User: The target is small ribosomal subunit protein eS24 from a Thermoprotei archaeon.

Target sequence: MERPYQVDIKEDRVNKLLGRREVKLIIRHEFRGTPSRRDVKEILSKIFDIPPENIYIRRIETIYGSCISEVHAHLYFDKERGEALEPEYIKERDRRGEEK

Starting antibody Fv: VH: DVQLQESGPSLVKPSQTLSLTCSVTGDSITNIYLSWIRKFPGNRLEYMGYVYNPASKYYNPSLKSRISITRDTSKNQYYLDLNSVTTEDTATYYCANNSGEYWGQGTLVTVSA VL: DIVLTQSPATLSVTPGNSVSLSCRASQSVNKWLHWYQQKSHESPRLLIKYATELLSGIPSRFSGSGSGTDFTLSINSVETEDFGMYFCQQRSLQGYTFGGGTKLEIK

This is the structural model for those sequences.
């Protein structure tokens, strides 16, 4: 049984103009690999009670040689807004991850 | 199984601080994201707020600066402090996880002289 | 602020009949609307999340529909255990609010 990721939210800001929540978090993943984008979406979905498809992972950056990853994400109230505002490479990256 | 239980005084005098504890068993509060909700006489529900940590929290604007929600991970407990209470703060107070799937049984707090 | 208006305030029904409970939002909440049941002397019980998703363990006679501003909770063939209060809750970026509730009572 794998241990849960240890999550620490560093920033959490509501951007009403863009209709989104902007978060930065630290994930500690000792004895596990870097969390996948799917893993991070599920974590954020549970914290903020929002469907994973409304979440866009802007980056996951693991500190080299460590079990610590910094995540920057946008969580949209309206998924259609996220599809309109997020760069295409973000959306394509998420689509490829979901197929695998 | 996750269980939540509210505790604290059942009677508070006006102008005092109402302080409640939510005790959690069956999981760590680092994995459970709690909220405080209250139900007034007359069956009206009000969402009060949540705190995951100091960087991620929400307080109902109607409670302004009167509300403080904190936690102690070593005791696996969440706390509610509501300052400067009036009789209008008389309600049943619940803790619940953020999704609304788990609720405590509630504790009635009466604010009376 | 988003206001949720539930109607009717009280609904009397004979067990076996079907009912629909209304929740109307003052502005769009997309699909971010939950439905709760609360029986006397009990805590609220989540029935439906995201307007239409029935929680595990909730009888299939319950269903939800709607999006945007108009939402409906339907109970097909009401049973005696279903009597109590029903609340809708929105969970927008601007906060969390509940409707005033509908009391479902035996006719």
């Amino acid at each position: 049984m794998e241990r849960p990721y240890q999550v620490d939210i560093k920033e959490d800001r509501v951007n009403k103009l863009l209709g989104r929540r902007e978060v930065k978090l630290i994930i500690r993943h000792e004895f596990r690999g870097t969390p996948s984008r799917r893993d991070v979406k599920e974590i954020l979905s549970k914290i903020f009670d929002i469907p994973p498809e409304n979440i866009y992972i802007r980056r996951i950056e693991t500190i080299y040689g460590s079990c610590i990853s910094e995540v920057h994400a946008h969580l949209y109230f309206d998924k259609e807004r996220g599809e309109a505002l997020e760069p295409e490479y973000i959306k394509e990256r998420d689509r490829r991850g979901e197929e695998k | 199984d996750v269980q939540l239980q509210e505790s604290g005084p059942s009677l508070v005098k006006p102008s005092q601080t109402l302080s409640l504890t939510c005790s959690v068993t069956g999981d760590s509060i680092t994995n459970i994201y709690l909220s405080w909700i209250r139900k007034f006489p007359g069956n009206r529900l009000e969402y009060m707020g949540y705190v995951y940590n100091p960087a991620s929290k929400y307080y109902n604007p109607s409670l302004k600066s009167r509300i403080s929600i904190t936690r102690d991970t070593s005791k696996n407990q969440y706390y509610l402090d509501l300052n400067s209470v009036t009789t209008e703060d008389t309600a049943t107070y619940y803790c619940a996880n953020n999704s609304g799937e788990y609720w405590g049984q509630g504790t009635l707090v009466t604010v009376s002289a | 602020d988003i206001v949720l208006t539930q109607s009717p305030a009280t609904l009397s029904v004979t067990p076996g009949n079907s009912v629909s409970l209304s929740c109307r939002a003052s502005q769009s909440v997309n699909k971010w609307l939950h439905w709760y049941q609360q029986k006397s002397h009990e805590s609220p019980r989540l029935l439906i999340k995201y307007a239409t998703e029935l929680l595990s363990g909730i009888p299939s006679r319950f269903s939800g529909s709607g999006s945007g501003t108009d939402f409906t909770l339907s109970i097909n063939s009401v049973e005696t255990e279903d009597f109590g209060m029903y609340f809708c809750q929105q969970r927008s970026l601007q906060g969390y609010t509940f409707g005033g509730g509908t009391k479902l009572e035996i006719k």

Model: Every structure and binding outcome discussed here is a model's prediction, not a measurement.

User: Numbering each chain sequentially, what do light-chain S28A and S92G do?

Model: Ser28 grazes target Phe77, and Ser92 rests against it. Predicted binding is essentially unchanged, so the starting design remains the current lead. Ala28 makes no lasting contact and Gly92 only brushes that ring, suggesting neither serine contributes much.

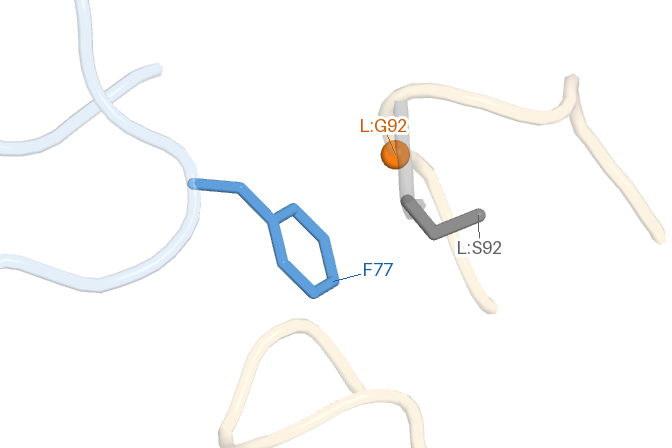
Light-chain S92G beside target Phe77, with the old side chain gray, the new orange and target residues blue. Throughout, dashed lines are the polar contacts of just the one model drawn; the text goes by what most predictions agree on, which may be fewer bonds.

User: What about heavy-chain N53R with light-chain N30W?

Model: Asn53 hydrogen-bonds to target Asp8 and the Ile9 backbone, while Asn30 lies against target Phe77. The pair is predicted to impair binding. The variant cannot be placed reliably on the target, so contacts offer no explanation.

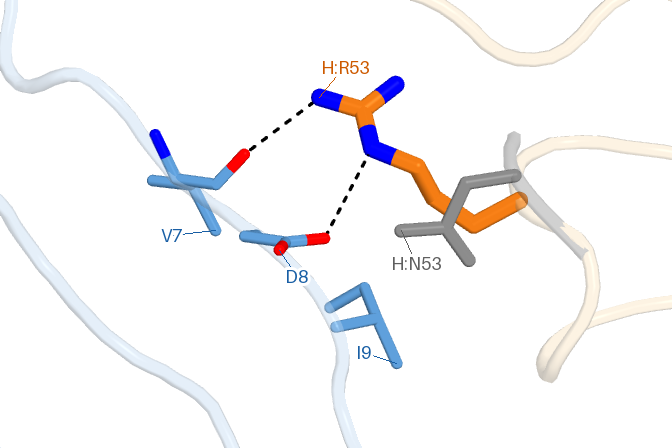
Heavy-chain N53R with target Val7, Asp8 and Ile9.

User: And heavy-chain Y33A with Y52F?

Model: Tyr33 in CDR-H1 leans on target Lys46 and Ile47. Tyr52 in CDR-H2 touches target Ile9 and hydrogen-bonds to the Val7 backbone. This variant is predicted to bind much more tightly and becomes the current lead.

Ala33 just reaches target Ile47, while Phe52 nestles among target Val7, Ile9 and Ile47. Heavy-chain Asn31 gains hydrogen bonds to the backbone of target Tyr5 and Val7. Shedding bulk and a hydroxyl may let the loops settle onto this hydrophobic patch, though neither mutation can be credited alone.

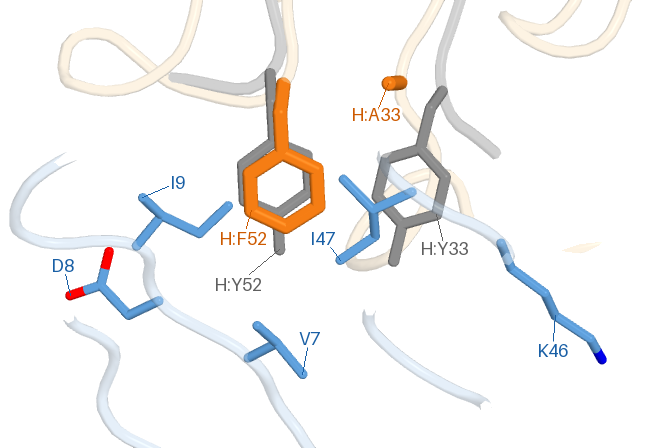
Heavy-chain Y52F and Y33A with target Val7, Ile9, Lys46 and Ile47.

User: How do light-chain W32Y, S92R and L93P fare?

Model: Trp32 in CDR-L1 covers target Pro51, Asn54 and Phe77, bonding to the Phe77 backbone. In CDR-L3, Ser92 now has no stable partner, and Leu93 touches target Val14, Gly19, Arg20 and Phe77. The trio is predicted to improve binding and is carried into the current lead.

Tyr32 contacts target Pro51, Phe77 and Asp78 and hydrogen-bonds to Asn54 and the Lys79 backbone. Arg92 forms a salt bridge with target Asp78 and bonds to the backbone of Phe77, a residue Pro93 also touches. Light-chain Asn30 gains hydrogen bonds to target Asp78 and Glu80, and heavy-chain Glu101 pairs with target Lys46, although heavy-chain Asn31 loses its bond to target Val7. A positive charge and hydrogen-bond donors probably suit the acidic patch around Asp78.

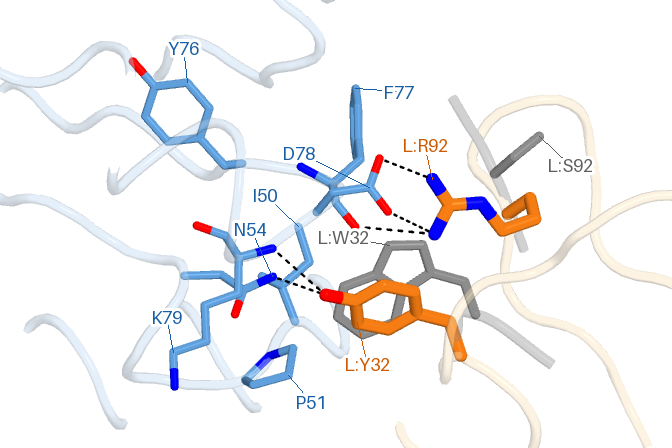
Light-chain W32Y and S92R with target Pro51, Asn54, Phe77, Asp78 and Lys79.

User: What happens with heavy-chain N31F and light-chain R92I?

Model: Asn31 bonds to the target's Tyr5 backbone, and Arg92 holds target Phe77 and Asp78. The variant is predicted to bind much more weakly than the current lead. Phe31 spreads over target Tyr5, Val7, Ile43 and Lys46, but Ile92 finds no partner, and light-chain Asn30 loses its hydrogen bonds. The added packing apparently cannot replace the polar network.

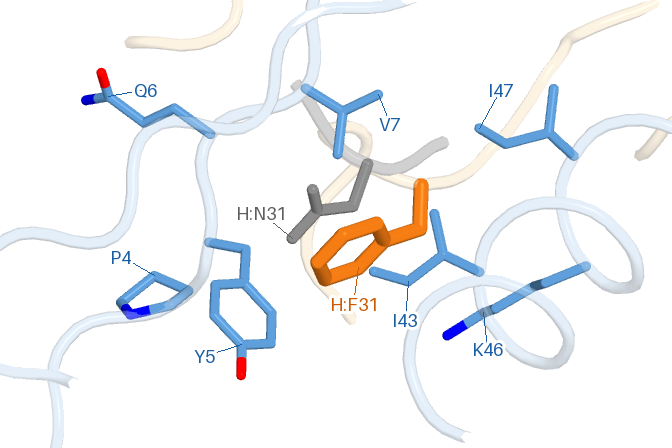
Heavy-chain N31F with target Tyr5, Val7, Ile43 and Lys46.

User: What about heavy-chain N98R with light-chain R92K and P93V?

Model: Asn98 in CDR-H3 bonds to the target's Ile47 backbone. Arg92 pairs with target Asp78 and, like Pro93, contacts Phe77. These mutations are predicted to impair binding. Arg98 reaches target Phe48 but sits near target Arg21, which may repel it. Lys92 and Val93 both disengage, hinting that positive charge alone is not enough at light-chain position 92.

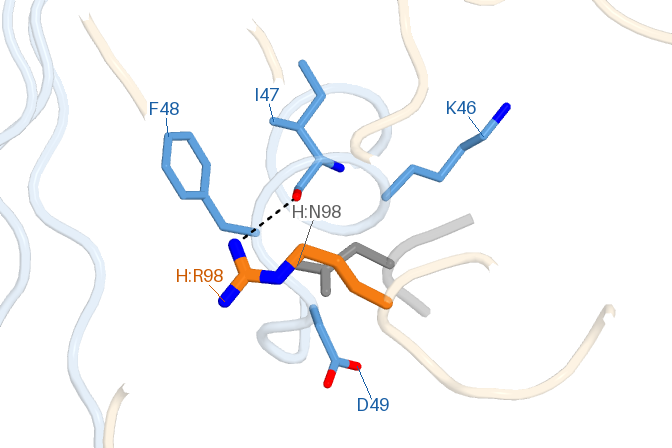
Heavy-chain N98R with target Lys46, Ile47, Phe48 and Asp49.

User: And heavy-chain N98K with light-chain N30M and Y32E?

Model: Asn98 holds the target's Ile47 backbone, Asn30 bonds to target Asp78 and Glu80, and Tyr32 lies across target Pro51, Phe77 and Asp78. Binding is predicted to be far weaker. Lys98 shifts to target Phe48, Met30 touches target Asp78 without hydrogen bonding, and Glu32 has no lasting contact. A carboxylate is probably a poor substitute for a ring beside this acidic surface.

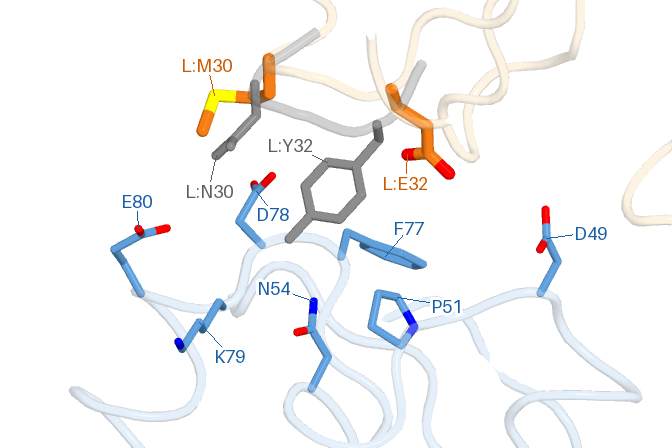
Light-chain Y32E and N30M with target Pro51, Asn54, Phe77, Asp78 and Glu80.

User: What do heavy-chain D27N and N31R do?

Model: Asp27 skims target Pro4, and Asn31 bonds to the target's Tyr5 backbone. The variant is predicted to bind about as tightly as the current lead, which stays. Asn27 makes no stable contact, while Arg31 lies against target Tyr5, perhaps offsetting the lost bond.

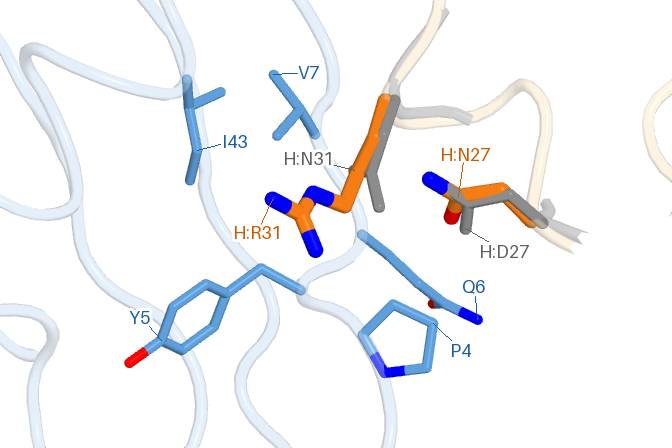
Heavy-chain N31R and D27N with target Pro4, Tyr5 and Val7.

User: How about heavy-chain T30S with light-chain R92N?

Model: Thr30 lightly touches target Tyr5, Gln6 and Val7, while Arg92 grips target Phe77 and Asp78. This pair is predicted to bind more weakly. Ser30 settles on target Gln6, but Asn92 disengages, and light-chain Asn30 and heavy-chain Glu101 lose their polar links. Asparagine likely lacks the reach and charge to replace arginine.

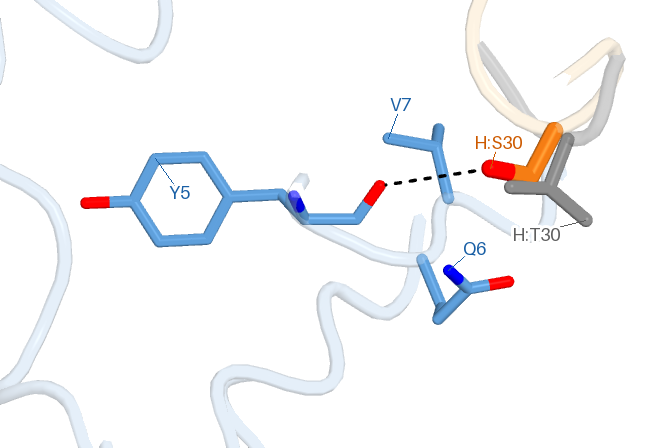
Heavy-chain T30S with target Tyr5, Gln6 and Val7.

User: What comes of heavy-chain N31D with light-chain N30D and Y50A?

Model: Asn31 bonds to the target's Tyr5 backbone, and Asn30 to target Asp78 and Glu80. Tyr50 in CDR-L2 hydrogen-bonds to target Asp49 and rests on Pro51. The combination is predicted to impair binding severely. Asp31 makes only glancing contacts, Ala50 makes no steady ones, and Asp30 faces target Asp78 and Glu80. Charge repulsion and the missing tyrosine plausibly both contribute.

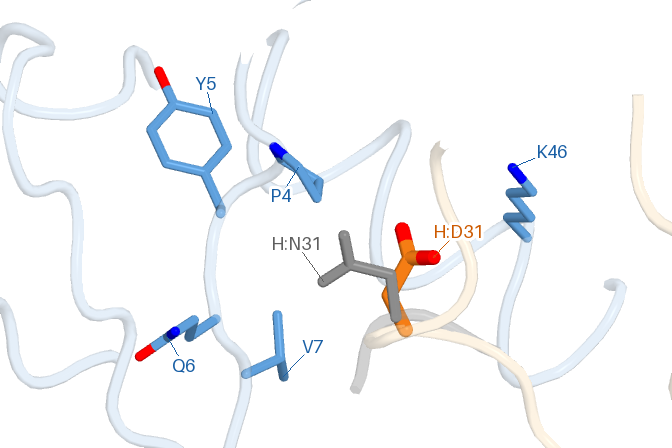
Heavy-chain N31D with target Tyr5, Val7 and Lys46.

User: And heavy-chain N53D with light-chain Y32W and P93I?

Model: Asn53 bonds to target Asp8 and Ile9, Tyr32 bonds to target Asn54 and Lys79, and Pro93 touches target Phe77. This variant is predicted to bind far more weakly. Its modelled position is too uncertain for contacts to explain why.

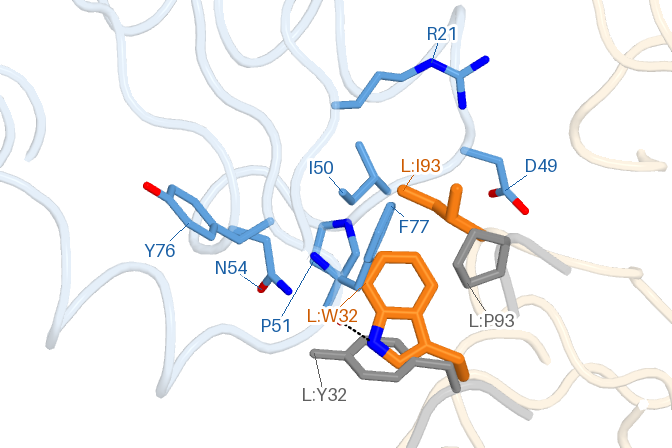
Light-chain Y32W and P93I with target Arg21, Pro51, Asn54 and Phe77.

User: What if heavy-chain N53D comes with heavy-chain E101N?

Model: Asn53 hydrogen-bonds to target Asp8 and the Ile9 backbone, and Glu101 in CDR-H3 forms a salt bridge with target Lys46. The pair is predicted to impair binding. Asp53 keeps the backbone bond but puts a negative charge beside target Asp8, while Asn101 loses the bridge. Either electrostatic change could be responsible.

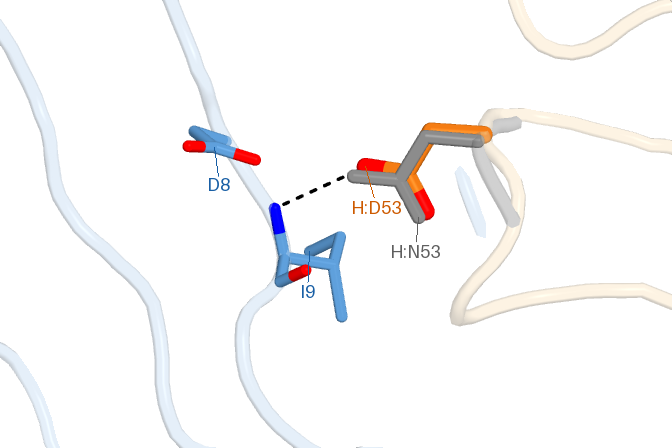
Heavy-chain N53D with target Asp8 and Ile9.

User: How does heavy-chain N31G fare with light-chain Y32F and R92P?

Model: Asn31, Tyr32 and Arg92 bond to the target backbone at Tyr5, Lys79 and Phe77 respectively, and the latter two also engage target Asn54 and Asp78. Much weaker binding is predicted. Phe32 still covers target Pro51 and Phe77, but Gly31 and Pro92 merely brush the target. Losing polar bonds at all three sites is the likely cause.

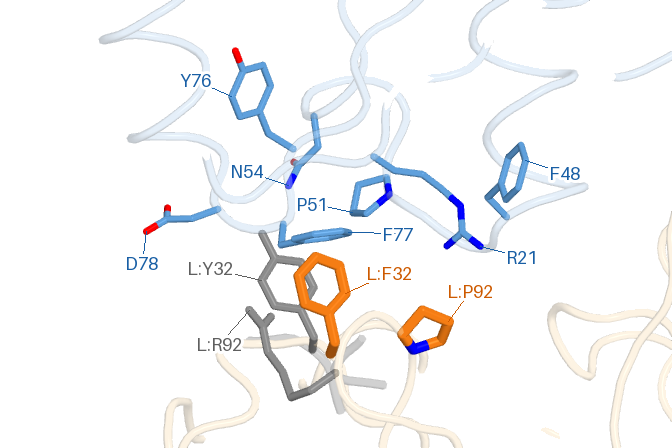
Light-chain Y32F and R92P with target Pro51, Asn54, Phe77 and Asp78.

User: What about heavy-chain F52Y with light-chain Y32F?

Model: Phe52 sits among target Val7, Ile9 and Ile47, and Tyr32 hydrogen-bonds to target Asn54 and the Lys79 backbone. Adding one hydroxyl and removing another is predicted to impair binding greatly. Tyr52 keeps the packing and bonds to the target's Val7 backbone, but heavy-chain Asn31 and Ala33 lose contacts, and Phe32 lacks the tyrosine's hydrogen bonds. A hydroxyl may suit the polar site better than the hydrophobic one, though the effects cannot be separated.

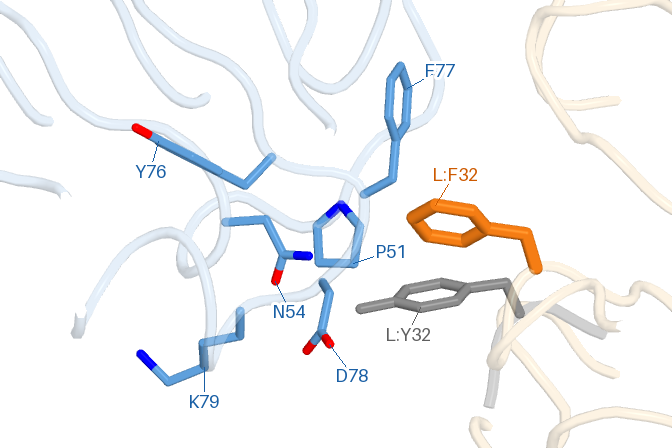
Light-chain Y32F with target Pro51, Asn54, Phe77 and Lys79.

User: And heavy-chain F52L with light-chain Y50L and R91S?

Model: Phe52 contacts target Val7, Ile9 and Ile47, while Tyr50 and Arg91 hold target Asp49 through a hydrogen bond and a salt bridge. The variant is predicted to bind much more weakly. Leu52 lies against target Ile47 and Phe48, Leu50 keeps only target Pro51, and Ser91 hardly reaches target Asp49. Loosening the hold on both that aspartate and the hydrophobic patch probably explains the loss.

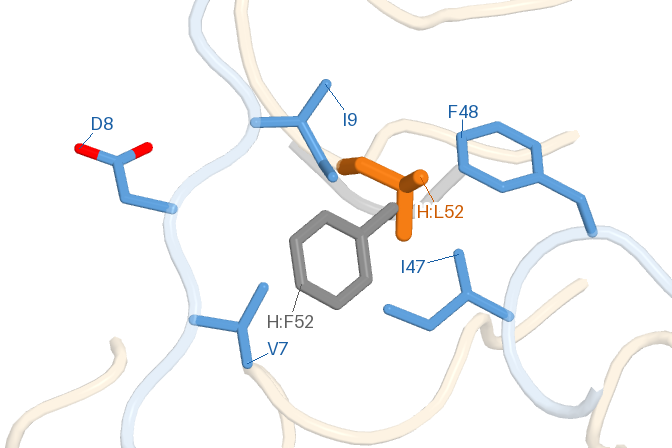
Heavy-chain F52L with target Val7, Ile9, Ile47 and Phe48.

User: Which design is best overall, and what does this target want?

Model: The best carries heavy-chain Y33A and Y52F with light-chain W32Y, S92R and L93P. It is predicted to bind far more tightly than the start, with a confidently modelled interface.

Final sequence: VH: DVQLQESGPSLVKPSQTLSLTCSVTGDSITNIALSWIRKFPGNRLEYMGYVFNPASKYYNPSLKSRISITRDTSKNQYYLDLNSVTTEDTATYYCANNSGEYWGQGTLVTVSA VL: DIVLTQSPATLSVTPGNSVSLSCRASQSVNKYLHWYQQKSHESPRLLIKYATELLSGIPSRFSGSGSGTDFTLSINSVETEDFGMYFCQQRRPQGYTFGGGTKLEIK

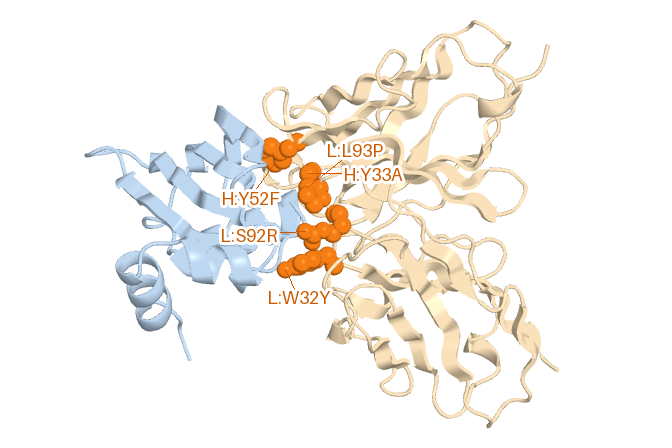
The final complex, with the target pale blue, the binder pale orange and side chains that differ from the start as orange spheres.

On the heavy chain, the predictions favor phenylalanine at 52 against target Val7, Ile9 and Ile47, together with a small residue at 33. They also favor neutral, hydrogen-bonding asparagines at 53 and 98, and glutamate at 101 opposite target Lys46.

On the light chain, they favor donors and positive charges facing the target's acids: Tyr50 and Arg91 at target Asp49, Arg92 at target Asp78, and Asn30 at target Asp78 and Glu80. Tyrosine at 32 supplies both aromatic packing and hydrogen bonds.

Because the mutations come in groups, these individual preferences are inferences. The predictions disfavor acids at heavy-chain 53 or light-chain 30 and 32, positive charge at heavy-chain 98, and replacing light-chain Tyr32 or Arg92, even with close chemical relatives.